Scientist: A binder for this site has to deal with two kinds of chemistry: nonpolar side chains, and polar groups that give up water when covered. The target is the UPF0213 protein OK023_01060 from Pseudomonadota, and the binder is a nanobody, each numbered sequentially along its chain.

The target sequence: MTDSSWYLYMLRLPSGALYTGITTDVMRRVRQHQAGKGAKALRGKGELVLAFHCQVGDRSTALKLEYQIKQLNKKQKERLVTAPPLSLEYLLPVAKND

The starting nanobody: EVQLVESGGGVVQPGGSLRLSCAASGFISSRDTMYWYRQAAGIERELIASHGGGDSTLYADSVKGRFTISRDNSENTMYLQMNSLRAEDTGLYYCVKPDNRPDDGPSPRYVWGQGTLVTVSS

The predicted pose of the binder on its target:
Amino acid sequence: MTDSSWYLYMLRLPSGALYTGITTDVMRRVRQHQAGKGAKALRGKGELVLAFHCQVGDRSTALKLEYQIKQLNKKQKERLVTAPPLSLEYLLPVAKND
Amino acid sequence: EVQLVESGGGVVQPGGSLRLSCAASGFISSRDTMYWYRQAAGIERELIASHGGGDSTLYADSVKGRFTISRDNSENTMYLQMNSLRAEDTGLYYCVKPDNRPDDGPSPRYVWGQGTLVTVSS
């Protein structure tokens, strides 16, 4: 089984909203969304623009980061776009024994 | 404001190489997401390469292995090294970045360069 690297990405909608997703192939996934073959929430929303992407590691890490980022408010999400960090590790949950 | 200017396009034979440059005026962080798009006549613009967070690079399948995106932050310049060029690579090549002014309402705009023409003639 090939273990592909996972990416966290954000798409900007014409409304100004940010959509957060994870995938192993950002460019293919964005094309799927733009063609109406991806997430239901993005269908018919007009031109989608890739606003942020970051390689995040394995699928488990990507899922954790997706969850954490979806909990952020709009201002916090916009900060990821306007001042992208070098990595997203600071958003990972602290280990249980901490 | 930020302006982007592409250069390095030209006419090249199949199998040849070109190096495109994208010079930015104004502030660009080494962490800003930046893109290369291309557009052949009568076709939608295609995102072909992106440089993003954590120095992450993305490539469309059509260029993967042949094109390399890179940055020189000391010169506010992004590059696209294009090797093994093919006739289908002919088109207008744009560099693009989000205009990330944080207090400008609901969404940032995008800054596009004027484009640099690449012609691969057989």

Colleague: Every structure and outcome here is inferred by computation, and none is measured. Each step alters the incumbent, the best design so far, and is compared with it.

Scientist: Binder G52 in CDR2 grazes target H53, and S107 in CDR3 has no steady partner. Would G52→L/S107→P be a gain or a loss for binding?

Colleague: A predicted loss, so the start remains the incumbent. The variant has no reliable placement on the target. Leucine may crowd a spot that suits glycine, but the substitutions aren't separated.

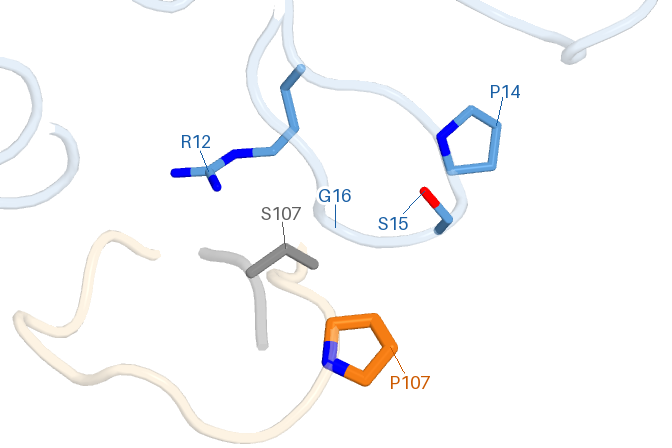
Binder S107→P near target R12, P14 and S15, with the old side chain gray, the new one orange and target residues blue. Here and below, any dashes link polar atoms that lie close in one sampled model; the text goes by what most predictions agree on, which may be fewer bonds.

Scientist: Binder R31 in CDR1 rests on target P84 and L86, and L58 in CDR2 on target Y7, V26, M27 and H53. Before I order R31→N/L58→I, does it hurt binding?

Colleague: Yes, predicted binding suffers, and the pose becomes uncertain. Asparagine has less reach and isoleucine branches nearer the backbone, so either could loosen the packing.

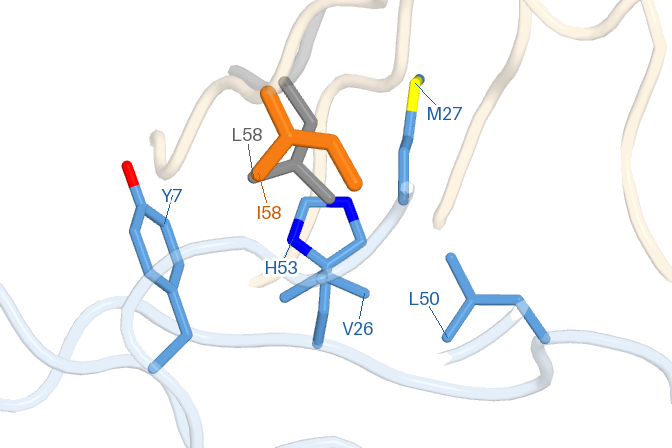
Binder L58→I among target Y7, V26, M27 and H53.

Scientist: Binder T33 in CDR1 brushes target A51, F52 and H53, while P98 in CDR3 just reaches A51. Rate T33→W/P98→Y for binding.

Colleague: Neutral, most likely, by prediction, so the incumbent stays. W33 lies against target F52, H53 and P84, and Y98 against target V49. The binder shifts, gaining hydrogen bonds through its S56 and N100 but losing some packing and the backbone bond from its G53 to target H53. These changes seem to cancel.

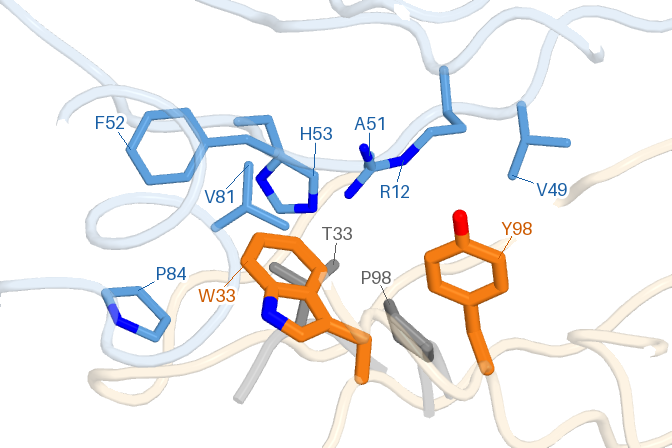
Binder T33→W/P98→Y with target V49, F52, H53 and P84.

Scientist: Binder Y110 in CDR3 leans on target V49, and binder S107 is still unpartnered. Would binding be better or worse after S107→A/Y110→F?

Colleague: Worse, the prediction suggests. No dependable pose emerges, so contacts can't explain why such modest substitutions cost anything.

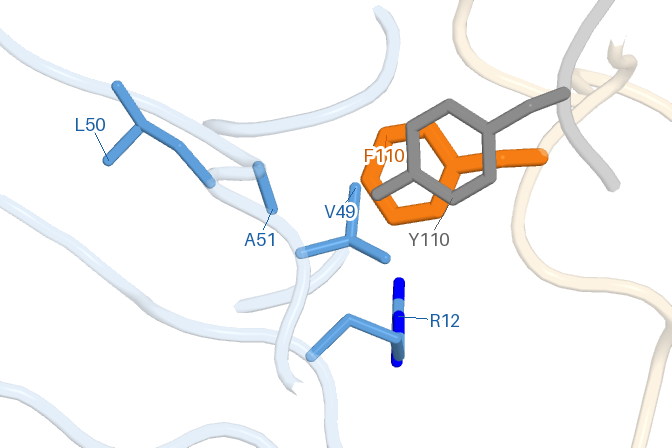
Binder Y110→F beside target R12 and V49.

Scientist: Binder T33 and G52 both skim the target strand around H53. Is T33→I/G52→F a gain or a loss?

Colleague: A computed loss, with no settled pose. Both pairs that enlarge binder G52 fare worse, which suggests little room there, though neither isolates it.

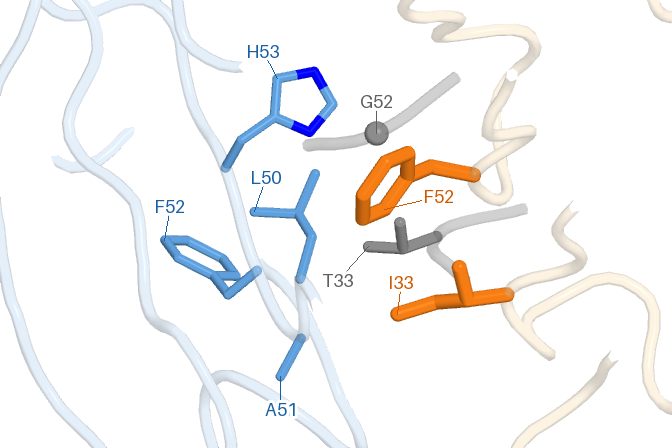
Binder T33→I/G52→F along target A51, F52 and H53.

Scientist: R31→E/L58→M replaces the binder residues touching the target's P84 loop and its patch around M27. Before it goes on the order sheet, does it hurt?

Colleague: Yes, binding is expected to suffer, and the docking is unclear. Glutamate reverses a charge, and methionine swaps a compact branch for a flexible chain. Either might be responsible.

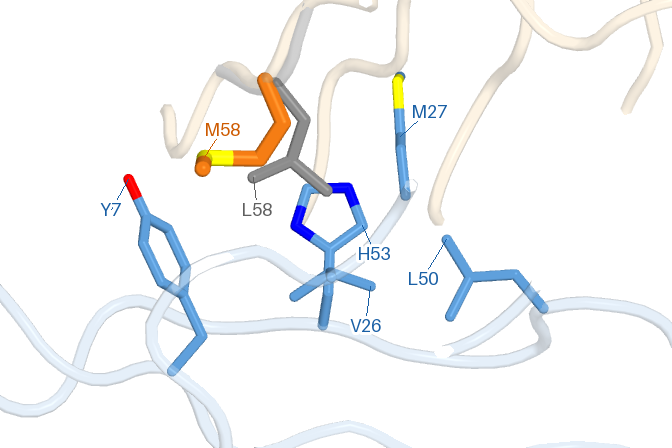
Binder L58→M, laid onto the incumbent's pose, with target Y7, V26, M27 and H53.

Scientist: Binder Y35 in CDR1 presses on target L50 and hydrogen-bonds to its backbone, while binder S107 holds nothing steadily. Rate Y35→V/S107→P.

Colleague: Beneficial, most likely, by a large predicted margin, and this becomes the incumbent. V35 still meets target L50, and P107 grazes target S15. Binder T33 and framework Y37 gain hydrogen bonds to the target backbone at A51 and L48 respectively, though binder G54 loses its bond to target L86. Removing the bulky ring may let neighbors settle against the strand, but proline could also help by stiffening CDR3.

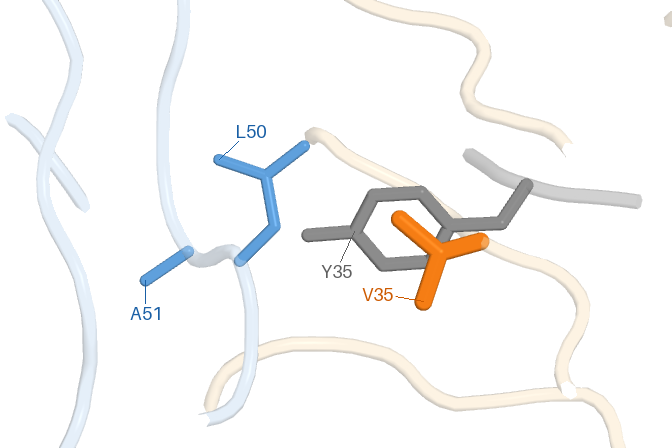
Binder Y35→V beside target L50 and A51.

Scientist: Binder T33 now has that bond and packs against target A51 and F52, while G53 in CDR2 only brushes target H53. Better or worse after T33→I/G53→V?

Colleague: Better, as modelled, and both substitutions carry forward. I33 contacts target A51 and P84, and V53 reaches target F52, C54 and L86. The added nonpolar surface plausibly outweighs losing threonine's hydrogen bond and binder V35's contact with target L50.

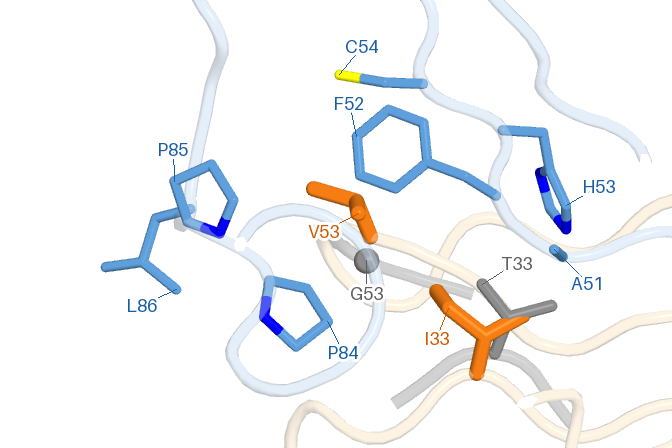
Binder T33→I/G53→V with target A51, F52, C54, P84 and L86.

Scientist: Binder S50 in CDR2 touches and hydrogen-bonds to target H53. R109 in CDR3 forms a salt bridge with target E78, but lies against target R12 and near K74, both positive. Is S50→P/R109→K a gain or a loss?

Colleague: A large predicted loss, leaving no trustworthy pose. Proline removes the hydroxyl and constrains the backbone, which may disrupt the H53 contact. Lysine could also alter the salt bridge.

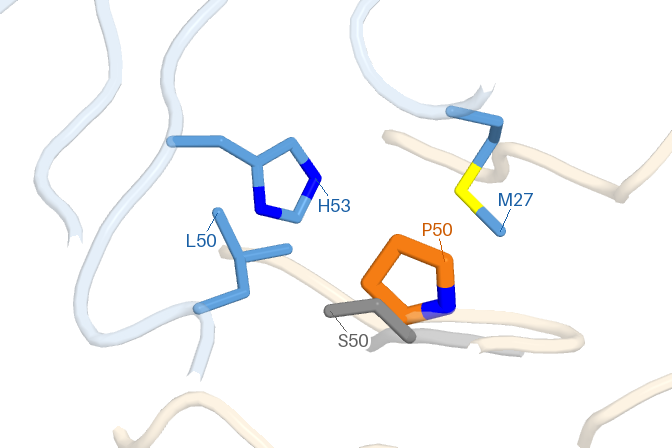
Binder S50→P near target M27, L50 and H53.

Scientist: Binder V53 sits against target F52, C54 and L86, and binder Y110 against target R12 and V49. Before I order V53→M/Y110→W, does it hurt?

Colleague: Yes, modelled binding suffers. M53 spreads along the target loop to P84, P85, S87 and L88, and W110 covers target V49 and A51. However, binder Y37 loses its hydrogen bond to target L48. The larger side chains may buy their contacts by disturbing the fit elsewhere.

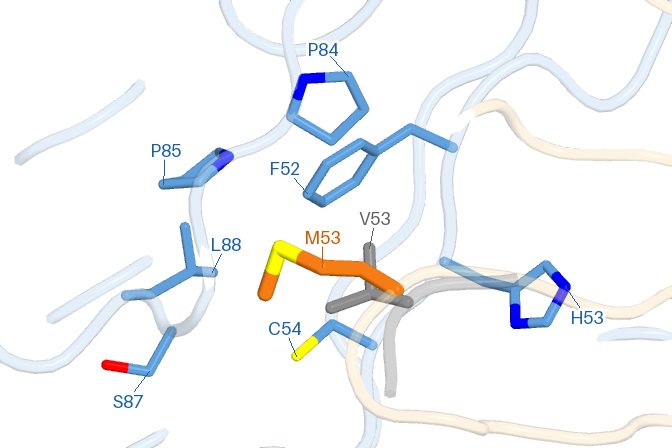
Binder V53→M with target F52, C54, P84, P85, S87 and L88.

Scientist: Binder L58 still covers the target's M27 patch. Binder P98 touches target A51 and V81, and its backbone hydrogen-bonds to target R12. Rate L58→F/P98→W.

Colleague: Harmful, most likely, with a large predicted drop and no credible placement. The rings may overfill spaces already occupied, although tyrosine at binder position 98 is tolerated in an earlier pair with a shifted pose.

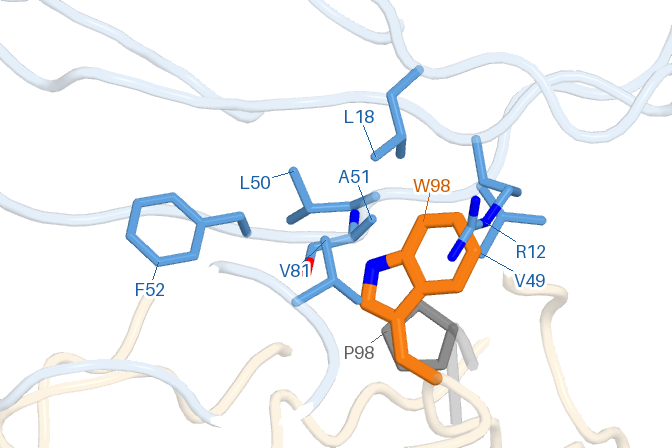
Binder P98→W, laid onto the incumbent's pose, near target R12, A51 and V81.

Scientist: With binder S50 bonded to target H53 and binder Y110 on target R12 and V49, would S50→N/Y110→W bind better or worse?

Colleague: Far worse, by prediction, and the pose is unresolved. W110 keeps a pose when paired with M53, so suspicion falls on asparagine, which is polar but perhaps too long to reproduce serine's bond.

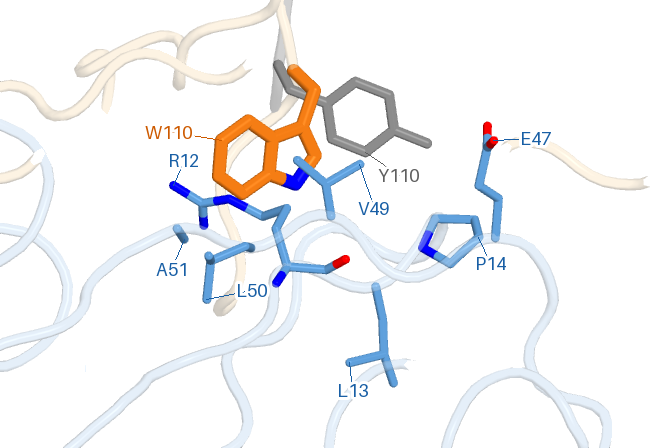
Binder Y110→W, laid onto the incumbent's pose, near target R12, E47 and V49.

Scientist: Binder R31 hydrogen-bonds to the backbone of target P84 and touches L86, and binder P107 now rests on target S15. Gain or loss for R31→V/P107→Y?

Colleague: A computed loss. V31 contacts target P84 and L86, but its side chain cannot hydrogen-bond, and Y107 finds no lasting partner. Either the missing bond or the lost proline contact could matter.

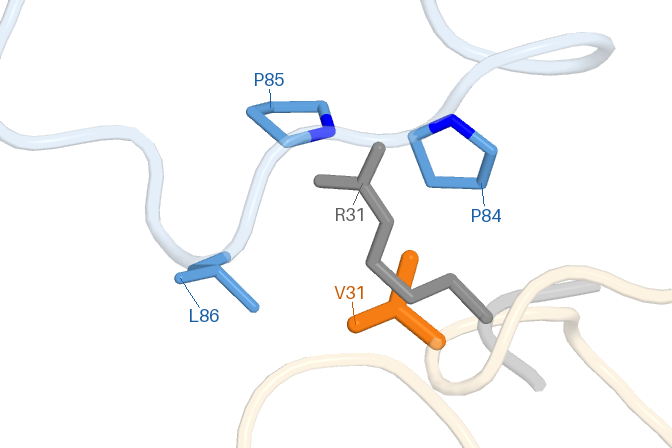
Binder R31→V beside target P84, P85 and L86.

Scientist: S50→N/Y110→R again replaces the binder's partners for target H53, R12 and V49. Before I order it, does it hurt?

Colleague: Yes, predicted binding suffers badly, with no convincing pose. Asparagine is again suspect, and arginine would bring a positive charge close to target R12, which may add repulsion.

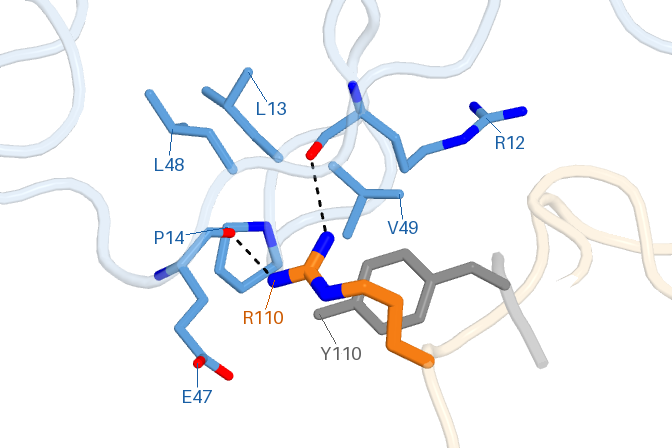
Binder Y110→R near target R12, E47 and V49.

Scientist: Binder P98 contacts target R12, A51 and V81, and binder Y110 contacts target R12 and V49. Rate P98→N/Y110→L.

Colleague: Beneficial, most likely, and the large predicted gain makes it the incumbent. N98 hydrogen-bonds to target R12 and still touches V81, while L110 keeps both of tyrosine's partners. Binder Y37 gains packing with target V49, binder V53 with target H53, and binder R109 no longer sits against the like-charged target R12. A closer fit and less repulsion may explain it, but neither substitution can take sole credit.

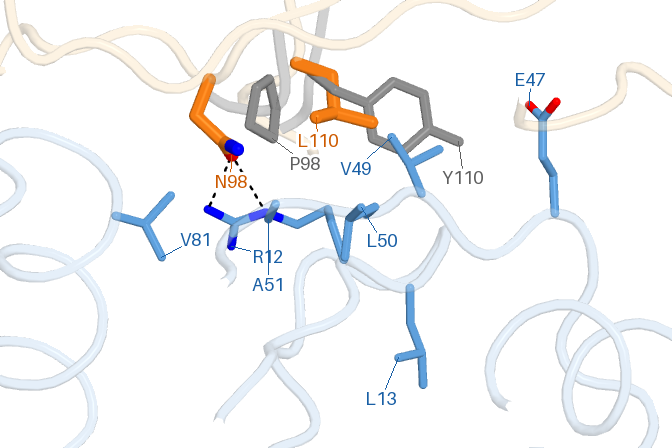
Binder P98→N/Y110→L with target R12, V49, A51 and V81.

Scientist: Binder V53 now packs against target F52, H53, C54 and L86, with a backbone bond to H53. S56 in CDR2 skims target Y7 and H53. Better or worse after V53→W/S56→T?

Colleague: Worse, apparently, in the prediction. T56 gains packing with target H53, but W53 keeps only target L86, and binder G52 loses its backbone bond to target H53. Tryptophan seems too large for valine's niche.

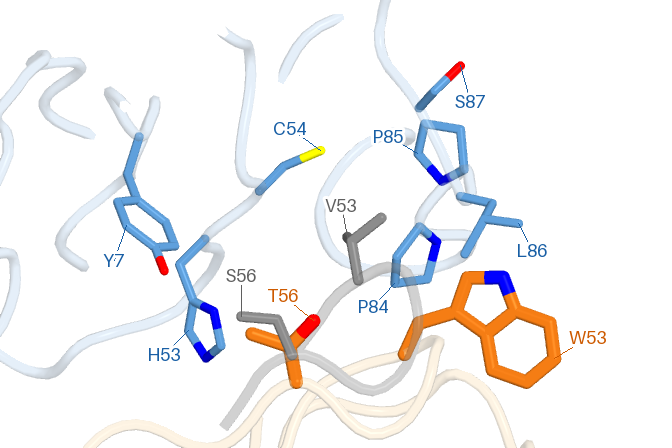
Binder V53→W/S56→T with target Y7, H53, C54 and L86.

Scientist: Binder S30 in CDR1 has no regular contact, and H51 in CDR2 hardly reaches target H53. Would S30→D/H51→I be a gain or a loss?

Colleague: A predicted loss. Neither new residue gains a partner, yet binder G52 loses its bond to target H53, and packing around binder I33 and V53 rearranges. The effect may be indirect, through loop shape.

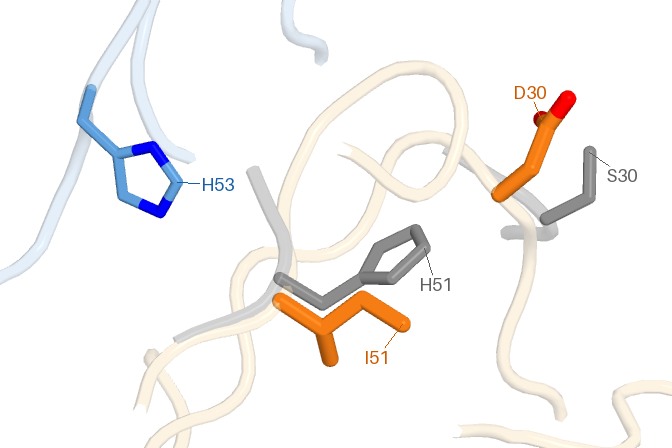
Binder S30→D/H51→I with target H53.

Scientist: Binder S50 still bonds to target H53, and binder S56 lightly touches target Y7 and H53. Before I order S50→M/S56→V, does it hurt?

Colleague: Yes, binding is expected to suffer greatly, and no firm pose remains. Both hydroxyls disappear, and methionine probably needs more room than serine's position offers.

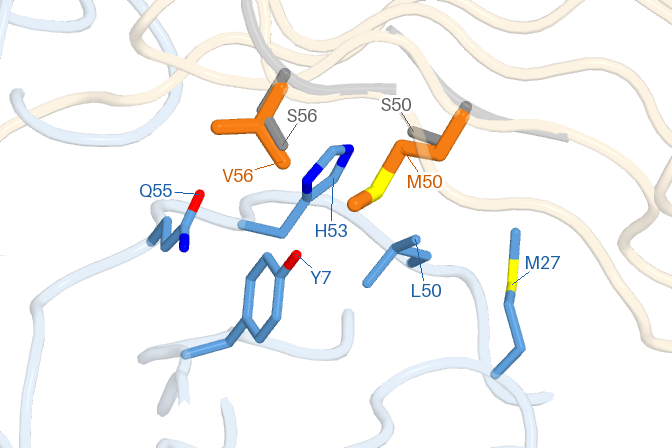
Binder S50→M/S56→V, laid onto the incumbent's pose, near target Y7, M27 and H53.

Scientist: Binder I33 lies against target A51, F52 and P84, and binder V53 against target F52, H53, C54 and L86. Rate I33→W/V53→Q.

Colleague: Harmful, most likely, and the predicted drop is large. W33 keeps isoleucine's partners and adds target H53. Q53 leaves valine's partners, touching target P84 and hydrogen-bonding to the backbone of P85. Binder R31 loses target L86, and binder G52 loses its bond to target H53. Since W33 is tolerated in an earlier pair, polar glutamine in a largely nonpolar niche is the likelier cause, though the background differs.

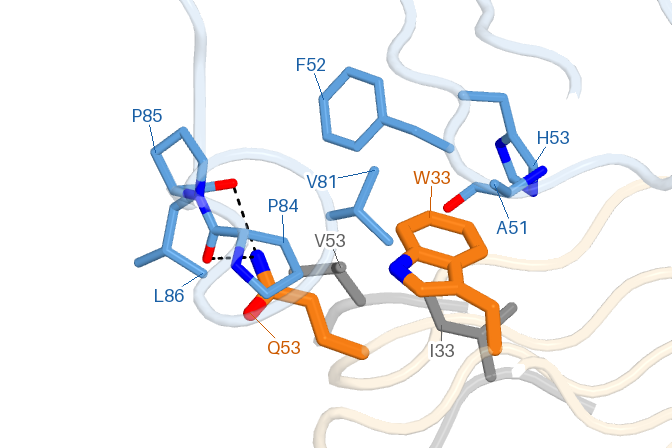
Binder I33→W/V53→Q, with the incumbent laid onto the new pose, near target F52, H53, P84, P85 and L86.

Scientist: Which design ranks highest overall?

Colleague: The one carrying T33→I/Y35→V/G53→V/P98→N/S107→P/Y110→L. It has a confidently modelled interface and is predicted to bind far better than the start.

Its sequence: EVQLVESGGGVVQPGGSLRLSCAASGFISSRDIMVWYRQAAGIERELIASHGVGDSTLYADSVKGRFTISRDNSENTMYLQMNSLRAEDTGLYYCVKNDNRPDDGPPPRLVWGQGTLVTVSS

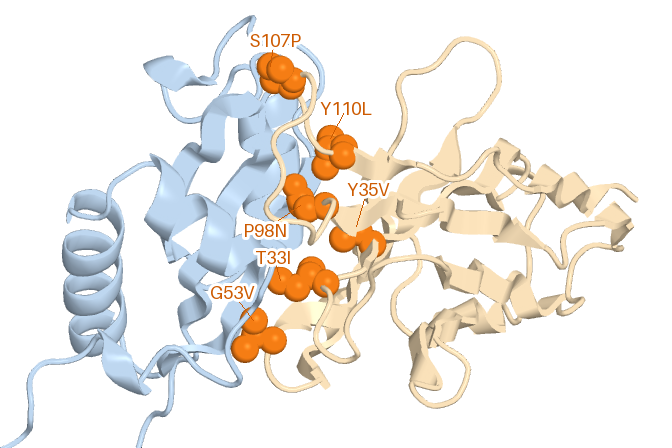
The whole final complex, with the target pale blue, the binder pale orange and side chains that differ from the start as orange spheres.

Scientist: So what does this target want from a binder?

Colleague: The predictions favor compact nonpolar side chains around hydrogen bonds to the target's stretch from L48 to C54. Binder I33 and V53 bridge that stretch and the loop holding target P84 and L86. Binder V96, L110 and W112 gather on target V49, while binder L47 and L58 cover the patch around target M27. Among polar contacts, binder Y37 bonds to the target backbone at L48 and L50, binder S50 and G52 to target H53, and binder N98 to target R12, while binder R45 pairs with target E47.

They also favor keeping binder R31, a small V35 and P107. They disfavor replacing S50 or L58, enlarging G52, putting long or polar side chains at binder position 53, and placing tryptophan or arginine at 110. Because the substitutions come in pairs, each preference is an inference, but close fit appears to count for more here than added bulk.